Scientist: A glutamine in a loop stands out in this otherwise helical site on an anti-sigma factor antagonist from Oscillatoriales.

The target is MKTVDIKKHIILTPHHRLDLVGANAIKEQFLSLIEKEANLWIIDMANVEFIDSSGLSALVIGLKTARDHGYSLVICNLNPTVKLTFEITQLDRVFQIFNNLDEVFSDFD

The starting nanobody is QVQLVESGGGLVQAGGSLRLSCAASGSISNAVLMGWYRQAPGKQRELVAAILLDDFLFYADSVKGRFTLSRDNAKNTVYLQMNSLKPEDTAVYYCNVLLAGSYWGQGTQVTVSS

Backbone model:
């Protein structure tokens, strides 16, 4: 596994629901990040109470977009309900997931 | 409603190859994930390989370089080519498709003898 030198990070903080509306909003944010020279995208899920297949699809799109540009995408602060959704789908094995922001920075600092 | 039919499992000696097939009864073009999981006796089910959003491939570290995932869109079928098989690959292999809900096949046994 190759590590990428982290030059700059951006933290996205989706709110409340990653349903169809939330999914569309975060996808637009991913597109805006492509040209910003931040090679670590952190999705802080602390305020996300609900996620469905639209939201999961949006996060996979973000992961693919980041990888296509040589960037990293990580997720942190999953509450128990959302964490269960990742475990049931086993997307927790696809994404890098941290308990909190401090662990992300420890791993990438 | 999507039904998944797995085939291609069997008994093979270490170093051998098998190709698993998973045929879907309906369109899977909108799937978040299409892939293969495996479960060995007494172990948790683990994701082995998946196609995400049509063309983003994921492989577990334990199978990278040995397993190849592919699809035939005309047949709504996903394949797992398993080369250089090891006894540790012995498991029931399940096909999974994630759409609005999660759909699973019945499982196909792969046994790799030393």

Colleague: That is target Gln90, held by the nanobody's framework residues Tyr37 and Leu47, numbering sequentially along each chain. Structures and outcomes here come from a model's predictions, with nothing measured in a lab.

Scientist: Take the nanobody mutations p.Phe58Ile and p.Leu98Asp. In CDR2, Phe58 rests on target Arg93 and Val94; in CDR3, Leu98 meets target Thr89.

Colleague: The pair is predicted to destabilize the complex greatly, leaving no reliable pose. Losing the ring or burying a charge could each be responsible.

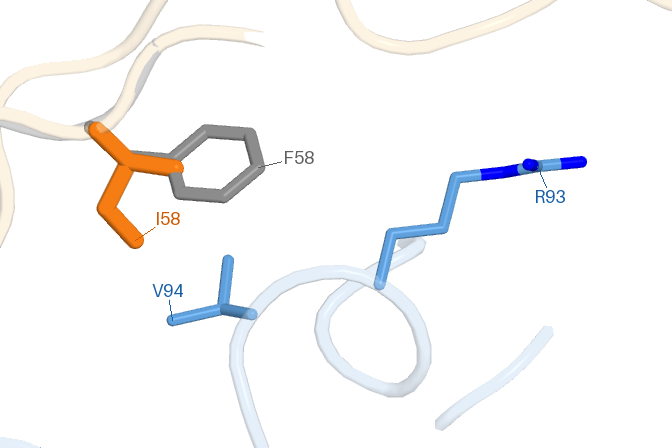
Mutation p.Phe58Ile beside target Arg93 and Val94, with the old side chain gray, the new orange and the target blue. These views use one predicted model apiece and draw its polar contacts as dashes; the discussion ignores those that don't recur across predictions.

Scientist: What about p.Leu53Glu? This CDR2 leucine lies against target Val60 and Ile61.

Colleague: It underperforms in silico, and its placement is uncertain. A carboxylate probably pays to shed water beside those hydrophobic residues.

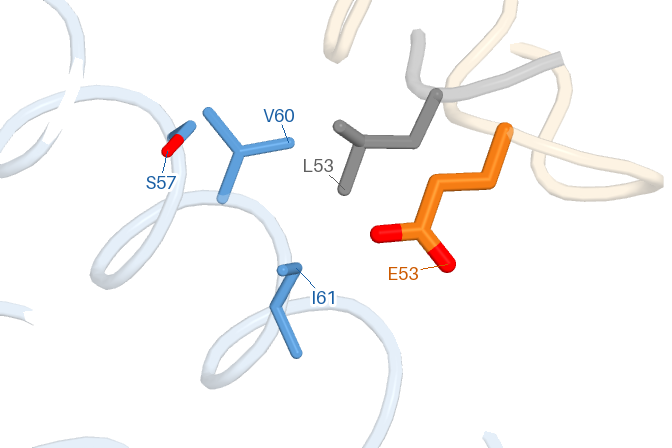
Mutation p.Leu53Glu near target Ser57, Val60 and Ile61.

Scientist: And p.Leu53Thr, at that same patch?

Colleague: The calculation strongly favors it, making it the running best. Threonine keeps both contacts and hydrogen-bonds to target Ser57, which binder Val32 stops touching. A shorter, branched side chain seems to fit better.

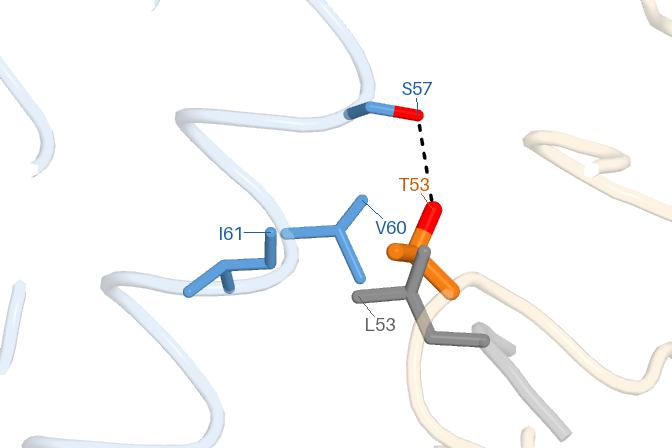
Mutation p.Leu53Thr near target Ser57, Val60 and Ile61.

Scientist: CDR3's Ser102 has no consistent target contact. How does p.Ser102Met fare?

Colleague: It is disfavored by the calculation. Methionine reaches target Thr89, but the nanobody shifts, losing Thr53's hydrogen bond and Val32's hold on target Ser53 and Leu56. In this background, the rearrangement may cost more than it gains.

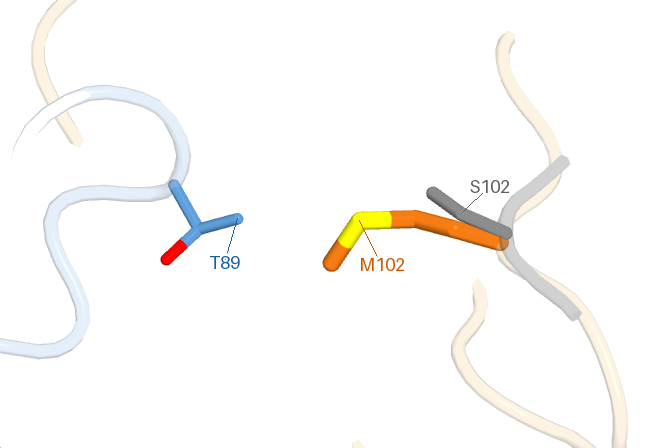
Mutation p.Ser102Met near target Thr89.

Scientist: Consider p.Phe56Leu, p.Leu98Thr and p.Leu99Tyr together. CDR2's Phe56 spans target Val60, Leu63, Lys64 and Arg67, Leu98 meets target Thr89, and CDR3's Leu99 grazes target Ser53.

Colleague: This trial underperforms badly in silico. The new leucine keeps only Val60 and Lys64, the other two retain their partners, and binder Leu47 stops packing against target Gln90. Thinner packing may explain it, but no single mutation can be blamed.

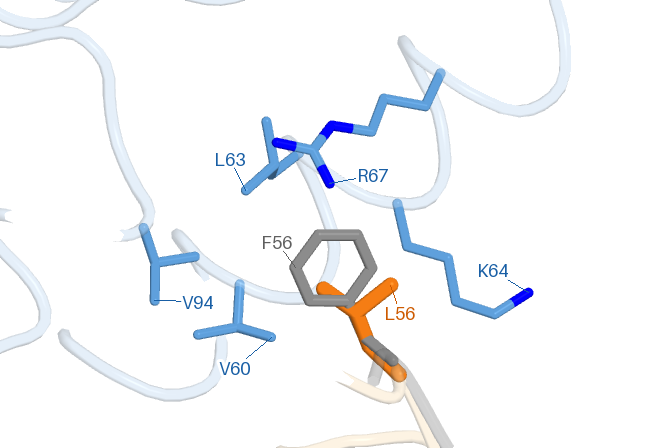
Mutation p.Phe56Leu amid target Val60, Leu63, Lys64, Arg67 and Val94.

Scientist: Suppose p.Phe58Met alone replaces the ring against target Arg93 and Val94.

Colleague: That is predicted to destabilize the complex severely, and no dependable pose emerges. Methionine is hydrophobic too, so the ring's flat, rigid face probably matters.

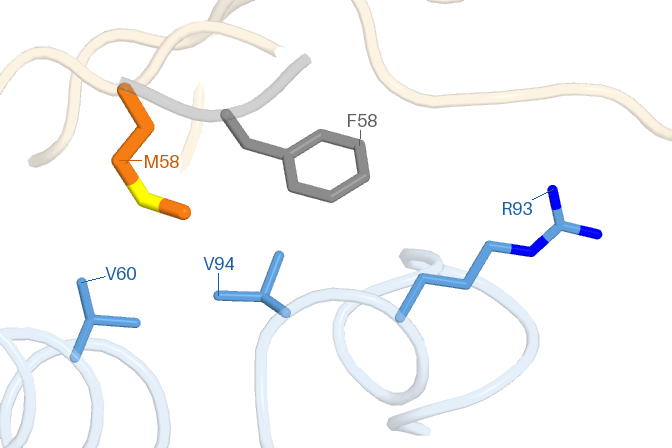
Mutation p.Phe58Met near target Val60, Arg93 and Val94.

Scientist: In CDR1, Val32 touches target Ser53 and Leu56. What does p.Val32Ser do?

Colleague: The calculation disfavors it. Serine makes no lasting contact, and binder Thr53 loses target Ser57 and Val60, despite gains elsewhere, including a salt bridge from binder Asp55 to target Lys64. Valine's methyl groups likely help seat the loops.

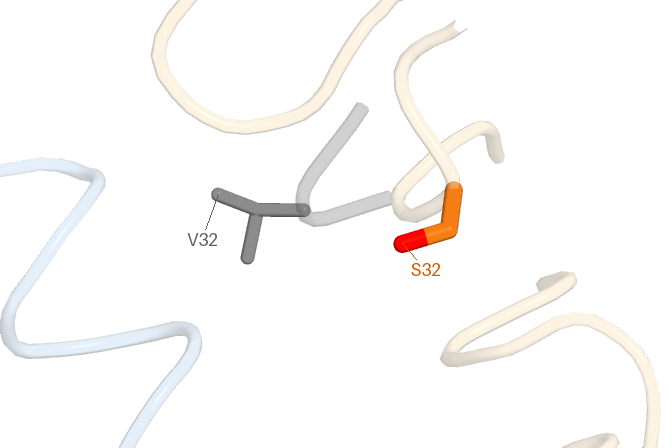
Mutation p.Val32Ser, with no target residue near enough to draw.

Scientist: Now combine p.Val32Leu, p.Thr53Ile and p.Phe58Ile. Val32 meets target Ser53 and Leu56, Thr53 meets target Ser57, Val60 and Ile61, and Phe58 covers target Arg93 and Val94.

Colleague: The combination is heavily disfavored, with no trustworthy pose. Removing the ring again is a plausible cause, though the two enlarged side chains could also crowd the helix.

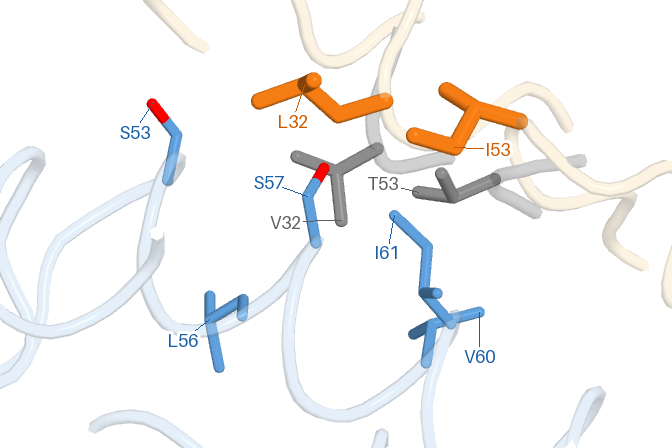
Mutations p.Thr53Ile and p.Val32Leu along target Ser53, Leu56, Ser57, Val60 and Ile61.

Scientist: How about p.Thr53Val, removing the hydroxyl that bonds to target Ser57?

Colleague: It performs about equally in silico, so threonine stays. Valine has nearly the same shape and still touches target Ser57, Val60 and Ile61, suggesting that shape matters more than the hydrogen bond.

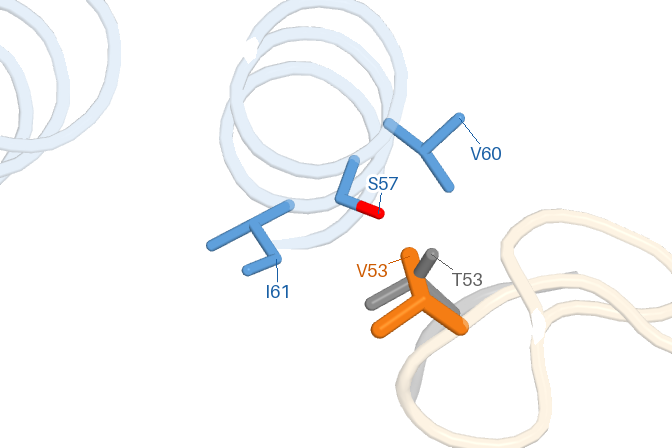
Mutation p.Thr53Val near target Ser57, Val60 and Ile61.

Scientist: Take p.Phe56Leu with p.Leu99Ile. The ring covers target Val60, Leu63, Lys64 and Arg67, while Leu99 only brushes target Ser53.

Colleague: Together they are predicted to destabilize the complex substantially. Binder Leu56 reaches only Arg67, and Ile99 forms a backbone hydrogen bond with target Ser57. The lost packing may outweigh that bond, though neither mutation is isolated.

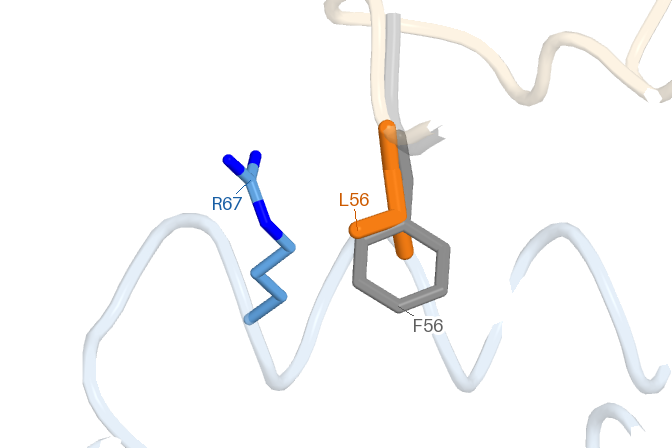
Mutation p.Phe56Leu near target Arg67.

Scientist: What of p.Asp54Leu, p.Ala100Ser and p.Ser102Met? CDR2's Asp54 lies against target Lys64, CDR3's Ala100 skims target Ser53, and Ser102 has no regular partner.

Colleague: They outperform by a wide margin in silico, and all three enter the running best. Leu54 contacts target Ile61 and Lys64, Met102 contacts target Ile88 and Thr89, and Ser100 remains peripheral. Added hydrophobic coverage probably helps, but since Met102 was disfavored alone, credit belongs to the combination.

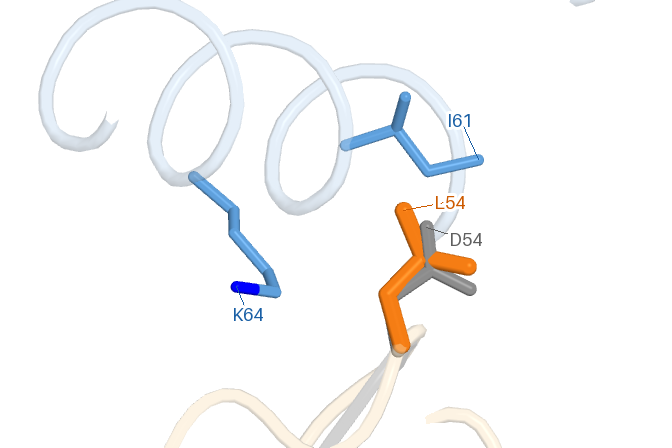
Mutation p.Asp54Leu near target Ile61 and Lys64.

Scientist: Val32 now sits against target Ser53, Leu56 and Ser57. And p.Val32Ile?

Colleague: The calculation disfavors it. Isoleucine loses target Leu56, binder Phe56 loses target Val60, and binder Leu99 loses a backbone hydrogen bond to target Ser53. With serine also disfavored, the space appears to be valine-sized.

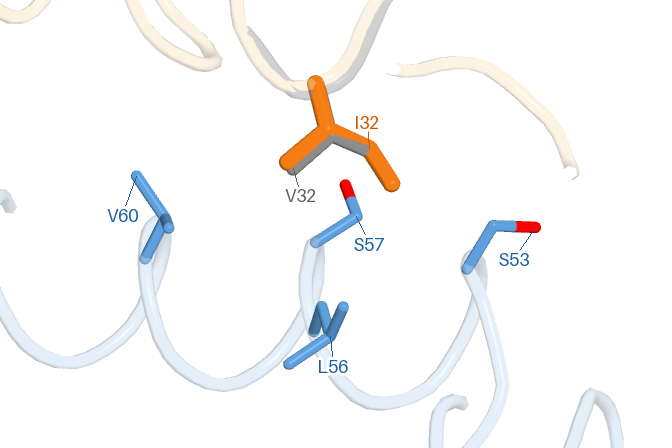
Mutation p.Val32Ile near target Ser53, Leu56, Ser57 and Val60.

Scientist: Pair p.Leu33Met with p.Phe56Leu. CDR1's Leu33 lightly touches target Thr89 and Leu91, and Phe56 now meets target Val60, Leu63 and Arg67.

Colleague: This is predicted to stabilize the complex, and both join the running best. Met33 stays marginal, while binder Leu56 trades Arg67 for Lys64. Binder Leu52 and Leu98 regain target Val60 and Thr89, respectively. Leucine at 56 appeared in two disfavored trials, so its fit may depend on its neighbors.

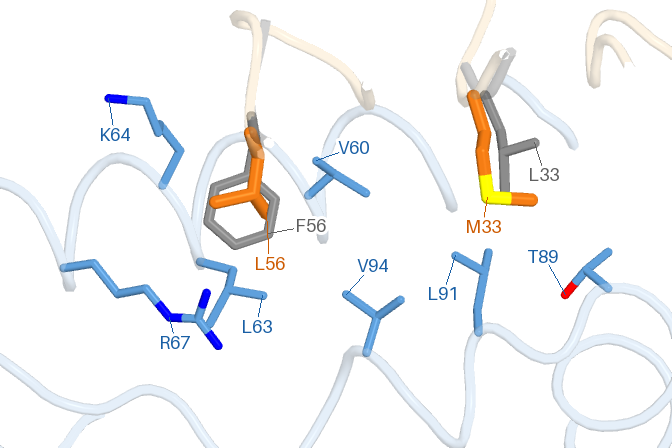
Mutations p.Phe56Leu and p.Leu33Met among target Val60, Leu63, Lys64, Arg67, Thr89, Leu91 and Val94.

Scientist: Consider p.Leu54Val, p.Leu56Phe and p.Leu99Gly. Leu54 covers target Ile61 and Lys64, binder Leu56 covers target Val60, Leu63 and Lys64, and Leu99 has a backbone bond with target Ser53.

Colleague: The calculation strongly disfavors them. The nanobody shifts: Val54 loses steady contact, Phe56 meets target Leu63 and Arg67, and Gly99 bonds with target Ser57 instead. Valine may be too short and glycine too flexible, but their effects are entangled.

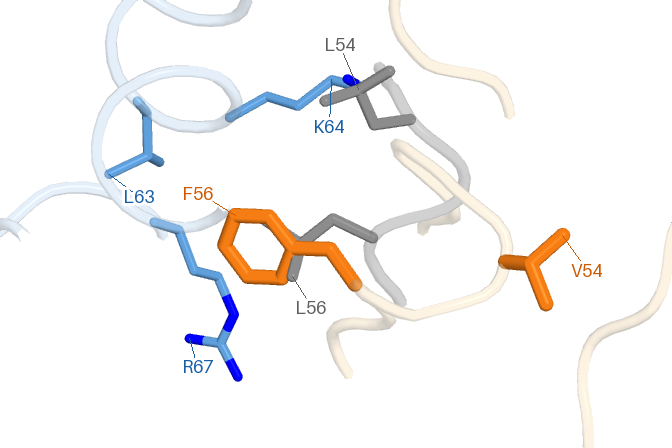
Mutations p.Leu56Phe and p.Leu54Val near target Leu63, Lys64 and Arg67.

Scientist: And p.Thr53His with p.Leu54Ser? Thr53 bonds to target Ser57 and touches Val60 and Ile61; Leu54 meets target Ile61 and Lys64.

Colleague: They underperform in silico. Histidine touches the same three residues without the hydrogen bond, and serine keeps only Lys64. Histidine's bulk or the reduced cover over Ile61 could explain it.

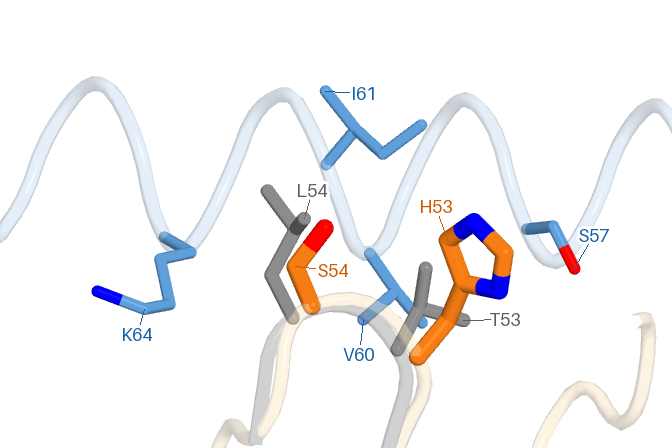
Mutations p.Thr53His and p.Leu54Ser near target Ser57, Val60, Ile61 and Lys64.

Scientist: What about p.Leu52Phe, p.Thr53Glu and p.Leu54Phe? CDR2's Leu52 bridges target Val60 and Val94, Thr53 engages target Ser57, Val60 and Ile61, and Leu54 meets target Ile61 and Lys64.

Colleague: A large destabilization is predicted. Phe52 swaps Val94 for target Leu91, Phe54 keeps its partners, and Glu53 bonds to Ser57 but loses the hydrophobic contacts. Binder Leu47 and Leu98 also lose a backbone bond to target Arg93 and contact with target Thr89, respectively. Glutamate was disfavored alone, though the rings may contribute.

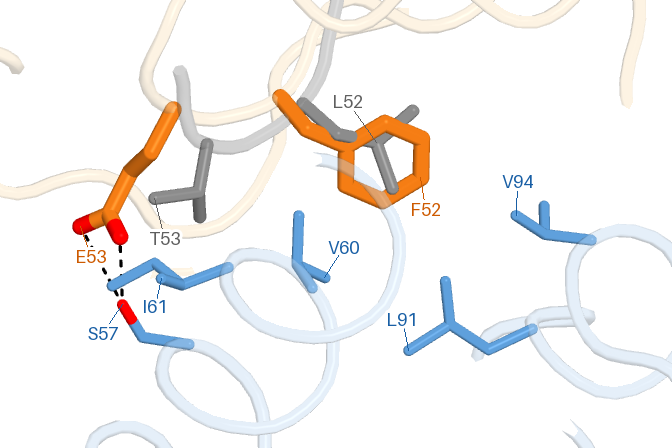
Mutations p.Leu52Phe and p.Thr53Glu near target Ser57, Val60, Ile61, Leu91 and Val94.

Scientist: Which design comes out best overall?

Colleague: The one carrying p.Leu33Met, p.Leu53Thr, p.Asp54Leu, p.Phe56Leu, p.Ala100Ser and p.Ser102Met. It far outperforms the start in silico, with a confidently predicted interface.

Its sequence is QVQLVESGGGLVQAGGSLRLSCAASGSISNAVMMGWYRQAPGKQRELVAAILTLDLLFYADSVKGRFTLSRDNAKNTVYLQMNSLKPEDTAVYYCNVLLSGMYWGQGTQVTVSS

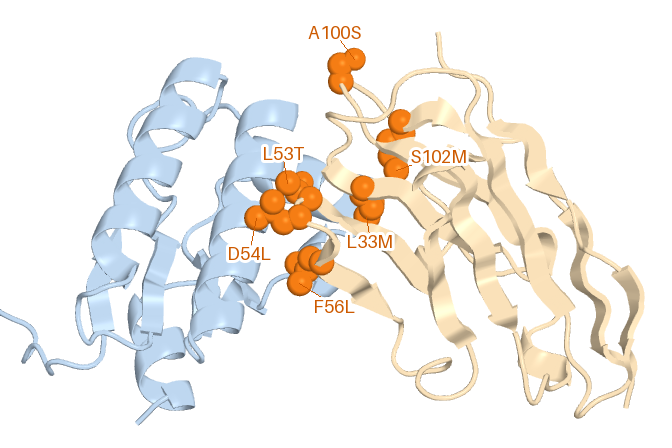
The final complex, with the target pale blue, the binder pale orange and the changed side chains as orange spheres.

Scientist: So what does this target want from a binder?

Colleague: The predictions favor closely fitted, mostly hydrophobic side chains along the target helix from Ser53 to Lys64: valine at binder position 32, threonine or valine at 53, and leucines at 52, 54 and 56, though those leucines were only varied in combinations. Binder Phe58 supplies a ring against target Arg93 and Val94, and Leu98 and Met102 cover target Thr89. In the framework, Tyr37, Arg45 and Leu47 hold the region around target Gln90, while Glu46 forms a salt bridge with target Arg93. The predictions argue against removing the ring at 58, putting charge or bulk at 53, resizing 32, or assuming that a mutation behaves alike in every background.